# Minibinder mutations against the UPF0339 protein of Neptunitalea chrysea

Target, UPF0339 protein: MNLVSLREKHLIMFKIDKTIDRVYFTLNAEHGKILLTSIPFTNEEDALLASNSCSEIIKKKSGIERKTSSNGKFHFIVKNTDGTILAQSEEYTSEAGMQNNIEAIRKLASK

Starting binder: QRLAELFRGASPEEFLRFPGFFESPEELLEAMRAFAARQGLSEEEFYRRDARKYLAGEYPGFVSPSREMAEFFERRYQ

Predicted structure:
Amino acid sequence: MNLVSLREKHLIMFKIDKTIDRVYFTLNAEHGKILLTSIPFTNEEDALLASNSCSEIIKKKSGIERKTSSNGKFHFIVKNTDGTILAQSEEYTSEAGMQNNIEAIRKLASK
Amino acid sequence: QRLAELFRGASPEEFLRFPGFFESPEELLEAMRAFAARQGLSEEEFYRRDARKYLAGEYPGFVSPSREMAEFFERRYQ
Repeated sequence: MNLVSLREKHLIMFKIDKTIDRVYFTLNAEHGKILLTSIPFTNEEDALLASNSCSEIIKKKSGIERKTSSNGKFHFIVKNTDGTILAQSEEYTSEAGMQNNIEAIRKLASK
Repeated sequence: QRLAELFRGASPEEFLRFPGFFESPEELLEAMRAFAARQGLSEEEFYRRDARKYLAGEYPGFVSPSREMAEFFERRYQ
């Protein structure tokens, strides 16, 4: 698989968001709702490679860490194997809703 | 590379939207100090003007910090 083919495959699942100084990848639901936002990267190629890694990490039980926020709501983070933070989810009002979205995201990553 | 450096020049909205990207309250405080200094503000002035509402989870569309992180800032700026 060449770089052009990898980018086309990843753009179906993840989106690259660029500002003037920072690049992020996001995972978007239908209707454009952002489900995950990555840490910032300095260039598009690093973000693209990291999004591929994120896809693989999400498939693993240990790659997602669930959090309770100070306001009593919930979110999760995606961690690299070295423990560093890669991406963070939106906020959920219930743990069940968060879990349902985790499972939906895993199904997308497994296609 | 240190996450705070990647947010150099960012707006409060950008770097405070996901406080969980910072590994510790101290790391986030460092980013806040740098931002405040660039605006000619003390960190406390920046906290009271802008950051408190994001860190308290009162701003729609933002992910609230962990309780530990929120409590760190609340105790610091009582």

All structures and outcomes here come from computation, so better or worse reflects a predicted interface and never a measured affinity.

## The target's T37–P40 stretch and N71 loop

The first mutant was F18T, in the binder's second helix, where phenylalanine packed against target T37 and Q88. With this mutation applied, binding was predicted to go down. Threonine only grazed Q88 and was probably too small to cover the strand surface.

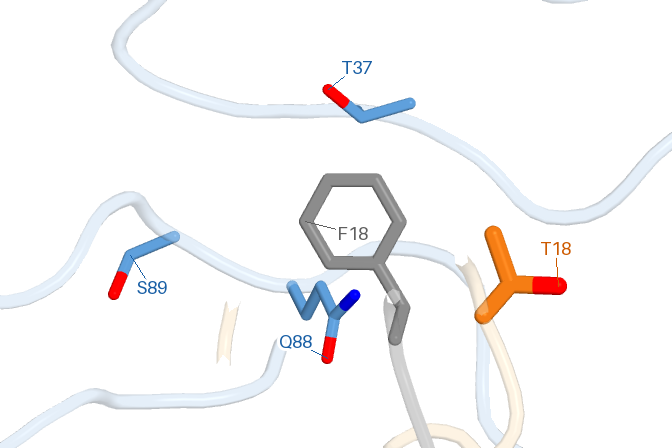
F18T near target T37, Q88 and S89, with the old side chain gray, the new one orange and target residues blue. Here and below, any dashes link polar atoms that lie close in one sampled model; the description keeps to bonds found in a majority of the models.

S64Q changed a loop serine that hydrogen-bonded to target N71 and E91. In the model, it appeared to impair binding severely. No reliable complex emerged, perhaps because the longer glutamine could not fit where serine had bonded.

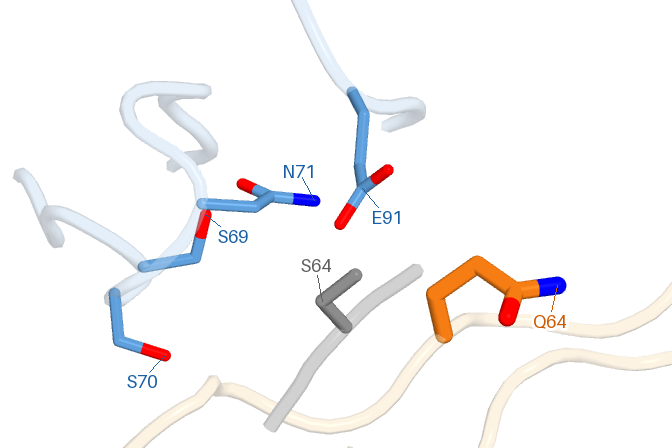
S64Q with target S69, S70, N71 and E91.

L3A trimmed a first-helix leucine that rested on target P40. Following this mutation, the binder was expected to bind more tightly, and it became the incumbent. Alanine made no lasting contact, while binder F21 picked up target I85. The binder may have settled a little differently, though the contacts do not establish a cause.

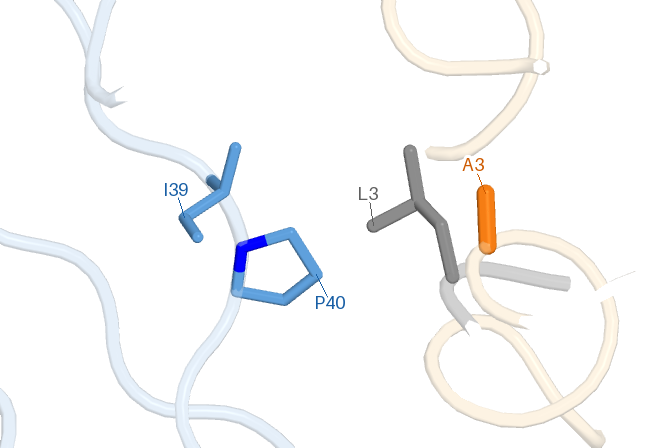
L3A beside target I39 and P40.

F18L replaced the ring over target T37 and Q88 with a branched aliphatic group. With it introduced, the predicted affinity fell sharply. The binder could not be placed with confidence, suggesting that hydrophobicity alone was no substitute for a flat ring.

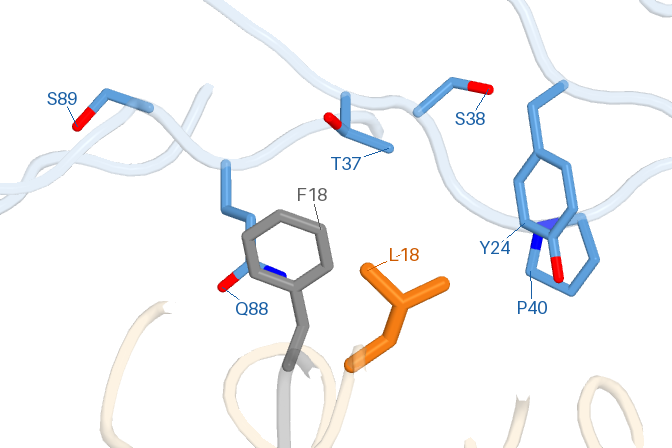
F18L amid target Y24, T37, S38, P40, Q88 and S89.

The next mutant combined A3L, P19I and F21M. Binder A3 and P19 had no regular partners, whereas F21 lay against target S38, I39, I85 and Q88. Relative to the incumbent, the model suggested that it bound better, and all three mutations were carried forward. M21 packed on S38, I39 and Q88 and made a backbone hydrogen bond to Q88; L3 brushed I39 and I85, and I19 stayed clear. Elsewhere, binder F18 shifted from target Q88 toward Y24, and binder E23 gained a salt bridge to target K67. Flexible methionine may have eased this adjustment, but the credit cannot be divided.

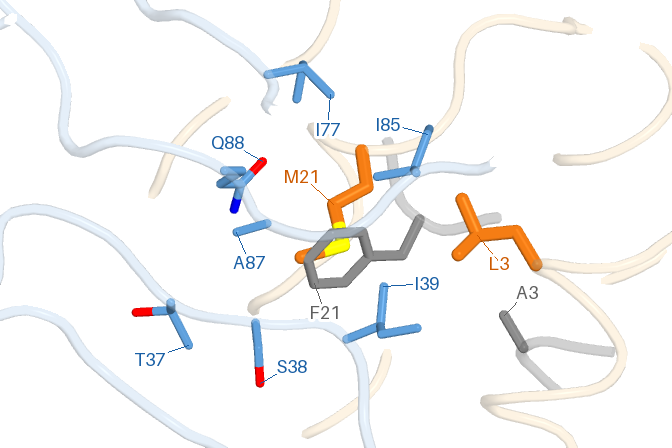
F21M and A3L with target T37, S38, I39, I77, I85, A87 and Q88.

R2Q, L6W and G20H came together. Binder R2 had no stable contact, G20 skimmed target H75 and Q88, and L6 packed on target I39 and P40 while its backbone bonded to target R22. Predicted binding by this mutant trailed the incumbent's by a wide margin. It had no dependable docking position; crowding by tryptophan or histidine is plausible, but neither was isolated.

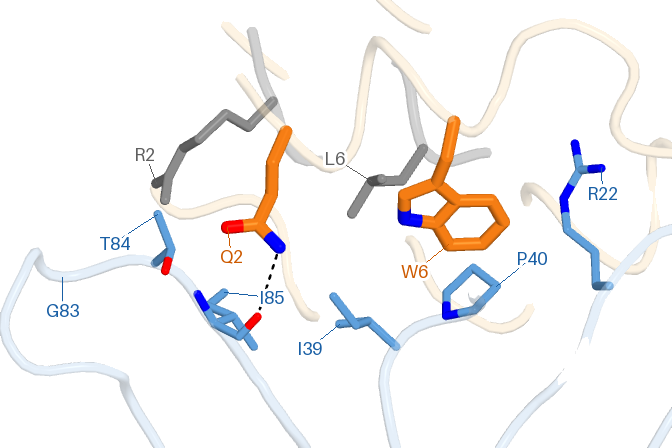
L6W and R2Q with target R22, I39, P40, G83, T84 and I85.

## The target's S70 loop and the I39–P40 patch

Next came G9A, L55F and S64P. Binder G9 lightly touched target R22, the L55 backbone bonded to target S70, and S64 hydrogen-bonded to S70 and E91. With these applied, binding was expected to drop steeply. A9 lost its contact, F55 kept the backbone bond, and P64 merely leaned on target N71. The binder's G57 also lost its bond to S70. Proline lacks serine's hydroxyl and backbone NH, a likely contributor.

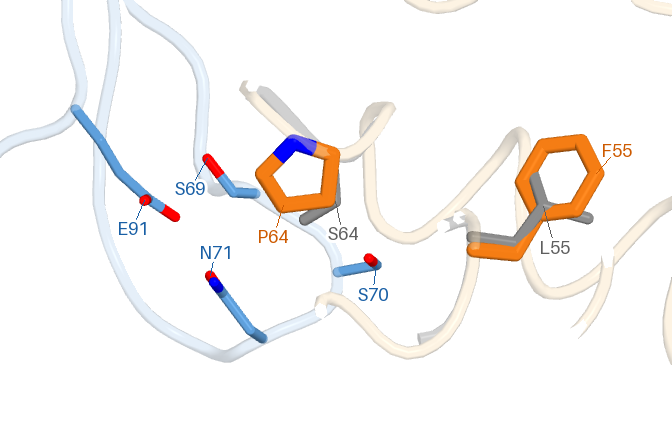
S64P and L55F near target S69, S70, N71 and E91.

L55F was then joined with G57Q and R67H. Binder L55 and G57 made backbone bonds to target S70, G57 also to N71, and binder R67 packed against S70. The combination appeared to weaken modelled binding. F55 and H67 retained their contacts, but Q57 only grazed N71. Glycine may permit a backbone shape that glutamine disfavors, although all three mutations remain suspects.

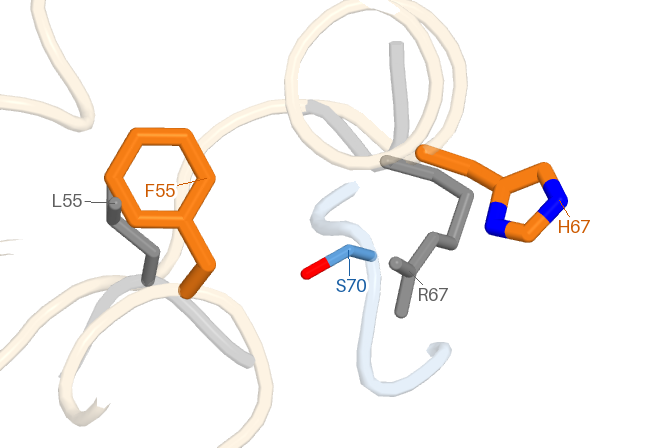
R67H and L55F around target S70.

L6Y enlarged the leucine that covered target I39 and P40 and bonded through its backbone to R22. Following it, the binder was predicted to bind much less tightly. Tyrosine preserved the packing, but the R22 bond disappeared, as did the distant bond from binder G57 to target S70. The ring may have displaced the binder, which would also fit the mutant containing L6W.

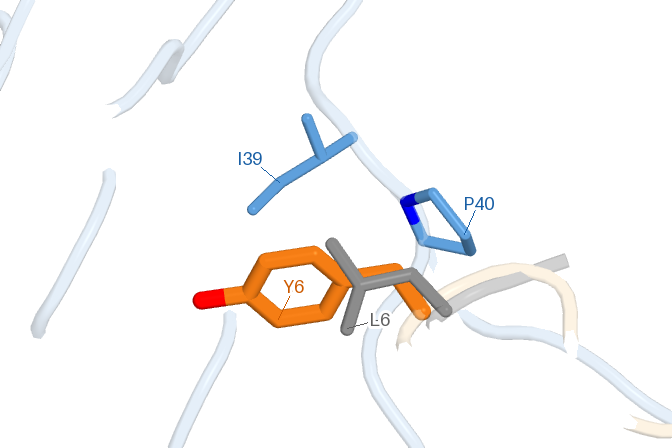
L6Y against target I39 and P40.

P65N altered a binder loop proline whose backbone bonded to that of target S70. With asparagine introduced, the computed affinity fell. That bond survived and another formed to S70, but binder G57 lost its own. Proline's rigidity may have helped hold the loop in shape.

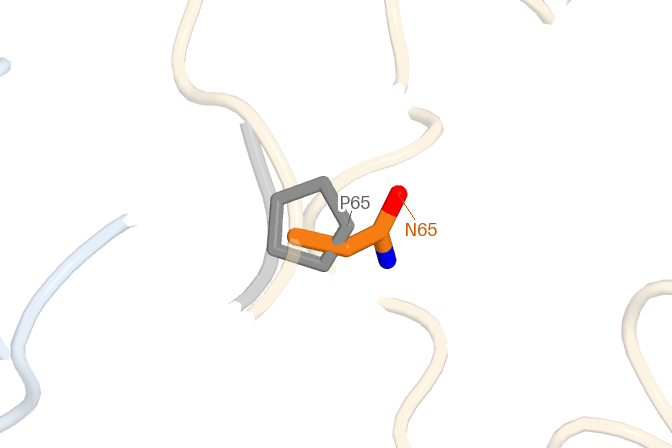
P65N, with no target residue near enough to be drawn.

## The target's K67 and K79

G9L, A10N and E23Y were combined. Binder G9 and A10 were at the edge of target R22. Binder E23 formed salt bridges with target K67 and K79 and touched I85, despite lying near the like-charged target E65. Relative to the incumbent, the prediction was for much worse binding. No credible complex formed, and the missing carboxylate was a possible cause.

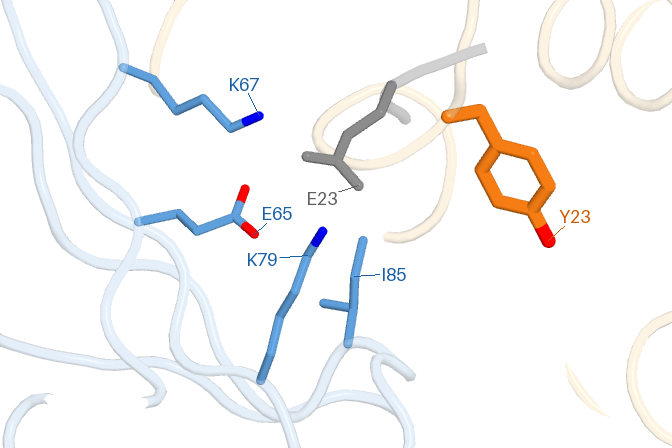
E23Y laid onto the earlier design's pose, with target E65, K67, K79 and I85.

E23G removed that same lysine-bridging side chain on its own. Computed binding by this mutant fell far short of the incumbent's. Glycine held no contact, so both salt bridges and the I85 packing were gone. This pointed to the glutamate as an anchor, although added loop flexibility could also have mattered.

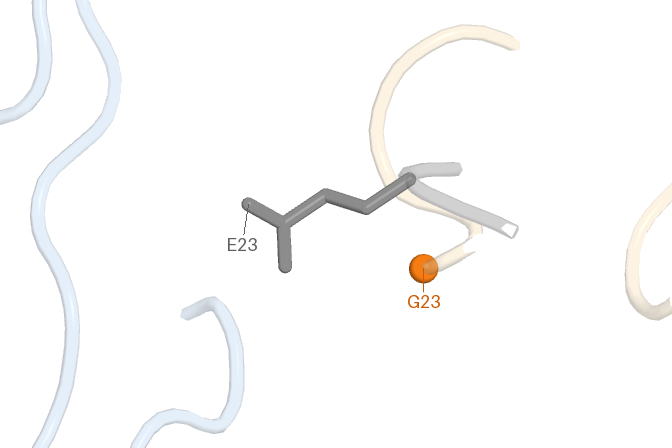
E23G with the old binder laid onto the new pose and no target residue within drawing range.

E23Y was then combined with V63P and S64P. Besides the lysine bridges of binder E23, this involved the packing of V63 on target H75, Q88, E90 and E91, and the S64 bonds to target S70 and E91. With all three applied, binding was predicted to go down sharply. The placement was unreliable, perhaps because two polar anchors were removed at once.

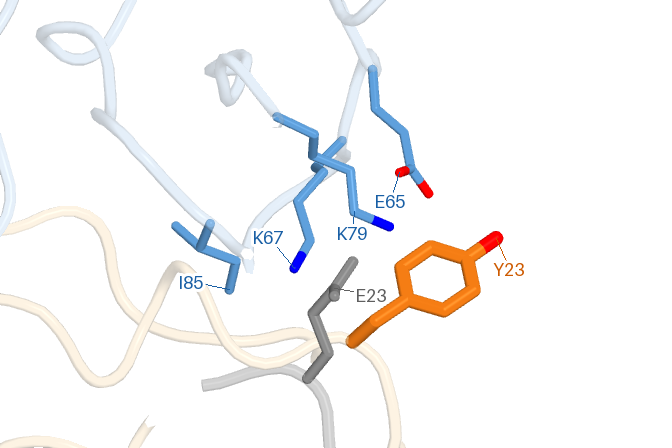
E23Y beside target E65, K67, K79 and I85.

## The target's strands and adjoining loops

F18Y added a hydroxyl to the binder ring that now lay on target Y24 and T37. It appeared to improve modelled binding, and the mutant became the incumbent. Tyrosine kept both contacts, and binder A56 gained a backbone bond to target S70. Together with the threonine and leucine results, this suggested a preference for an aromatic ring. The hydroxyl had no evident bonding partner, so its advantage remains unexplained.

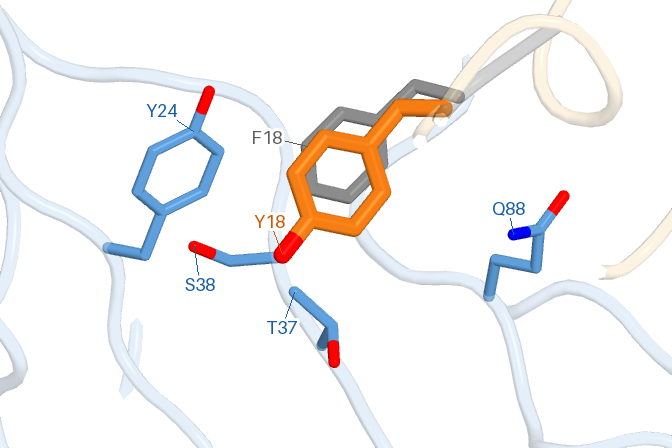
F18Y with target Y24, T37, S38 and Q88.

A56T, P65H and S66L all lay near target S70. Binder A56 and P65 bonded to it through their backbones, while S66 brushed target T68, S69 and S70. Following these mutations, the binder was expected to bind far less tightly. No convincing pose was found; three larger side chains may have disturbed this close backbone approach.

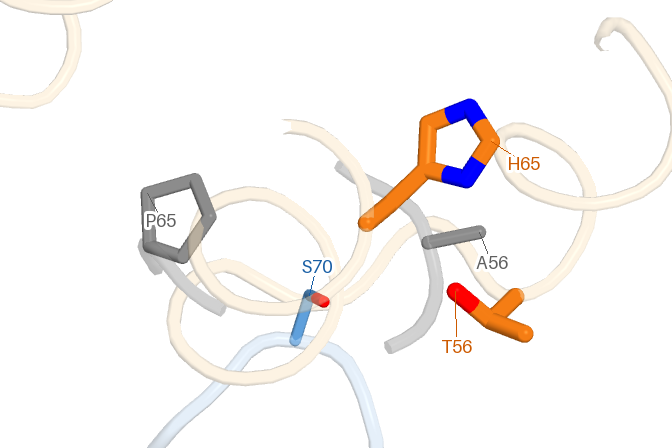
P65H and A56T laid onto the earlier design's pose, beside target S70.

S66D put a charge on the binder position skimming target T68, S69 and S70. With it introduced, the predicted affinity held about steady, and the incumbent stayed. Aspartate made the same light contacts, consistent with a peripheral position, though binder L6 lost its bond to target R22.

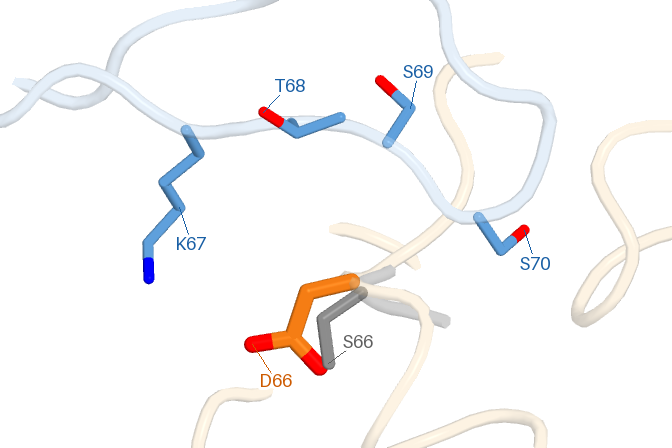
S66D near target K67, T68, S69 and S70.

E23D shortened the binder side chain that now packed along target K67 and bridged K67 and K79. Relative to the incumbent, the model indicated much worse binding. Both salt bridges persisted, but the K67 packing was lost, along with contacts from binder G57 and R67 to target S70. Charge alone seemed insufficient: the shorter reach may have pulled the binder out of position.

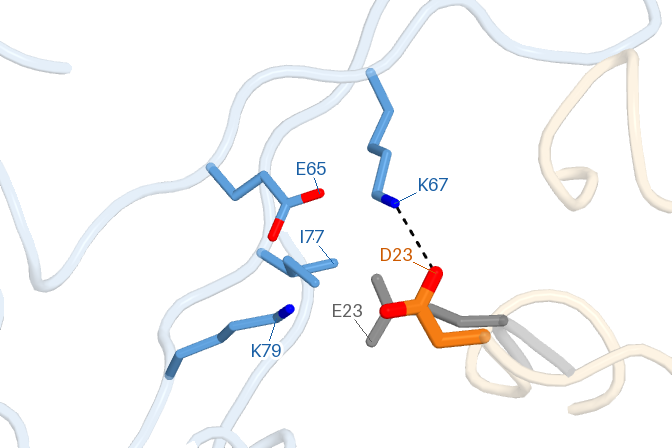
E23D with target E65, K67, I77 and K79.

V63P changed the binder loop valine lying against target H75, Q88, E90 and E91. Predicted binding by this mutant resembled that of the incumbent, which was retained. Proline kept all of these contacts except E90, so another compact nonpolar residue apparently sufficed.

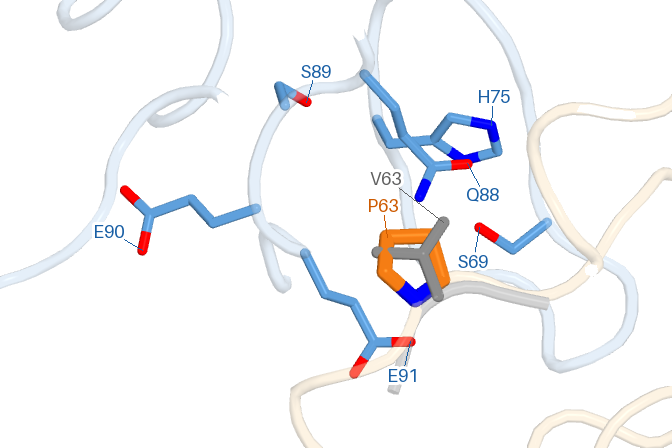
V63P among target S69, H75, Q88, S89, E90 and E91.

## The whole interface

The best design carried F18Y, P19I and F21M, with leucine restored at position 3. Its interface was modelled with confidence, and it was predicted to bind far better than the starting binder.

Final binder: QRLAELFRGASPEEFLRYIGMFESPEELLEAMRAFAARQGLSEEEFYRRDARKYLAGEYPGFVSPSREMAEFFERRYQ

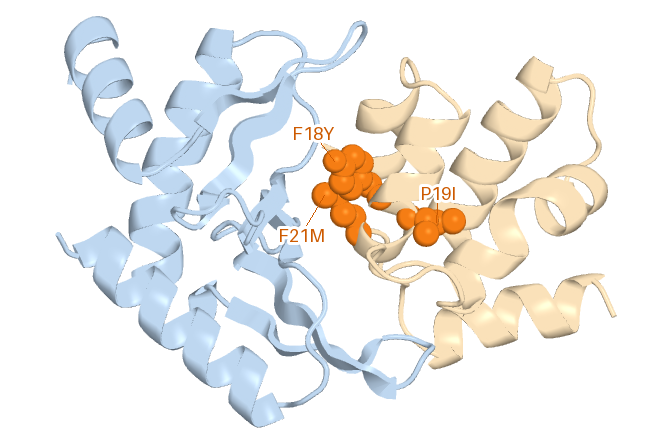
The final complex, with the target pale blue, the binder pale orange and side chains that differ from the start as orange spheres.

On the target's strands, the predictions favor an aromatic ring at binder position 18, preferably tyrosine, over Y24 and T37; threonine and leucine did worse. Methionine at 21 suited the neighboring I39, I85 and Q88, though it was never tested alone. Target I39 and P40 appear to want leucine at binder position 6 rather than a bulky aromatic. Target K67 and K79 call for glutamate at 23, for its length as well as its charge.

Around target S70 and N71, the predictions favor keeping the binder's backbone bonds from positions 55–57, a small hydrogen-bonding serine at 64 and proline at 65. Position 63 tolerated valine or proline, and 66 serine or aspartate. Larger side chains at 64 and 65 are best avoided, and the bond from binder G57 to target S70 deserves watching, since every mutant seen to lose it was predicted to bind worse.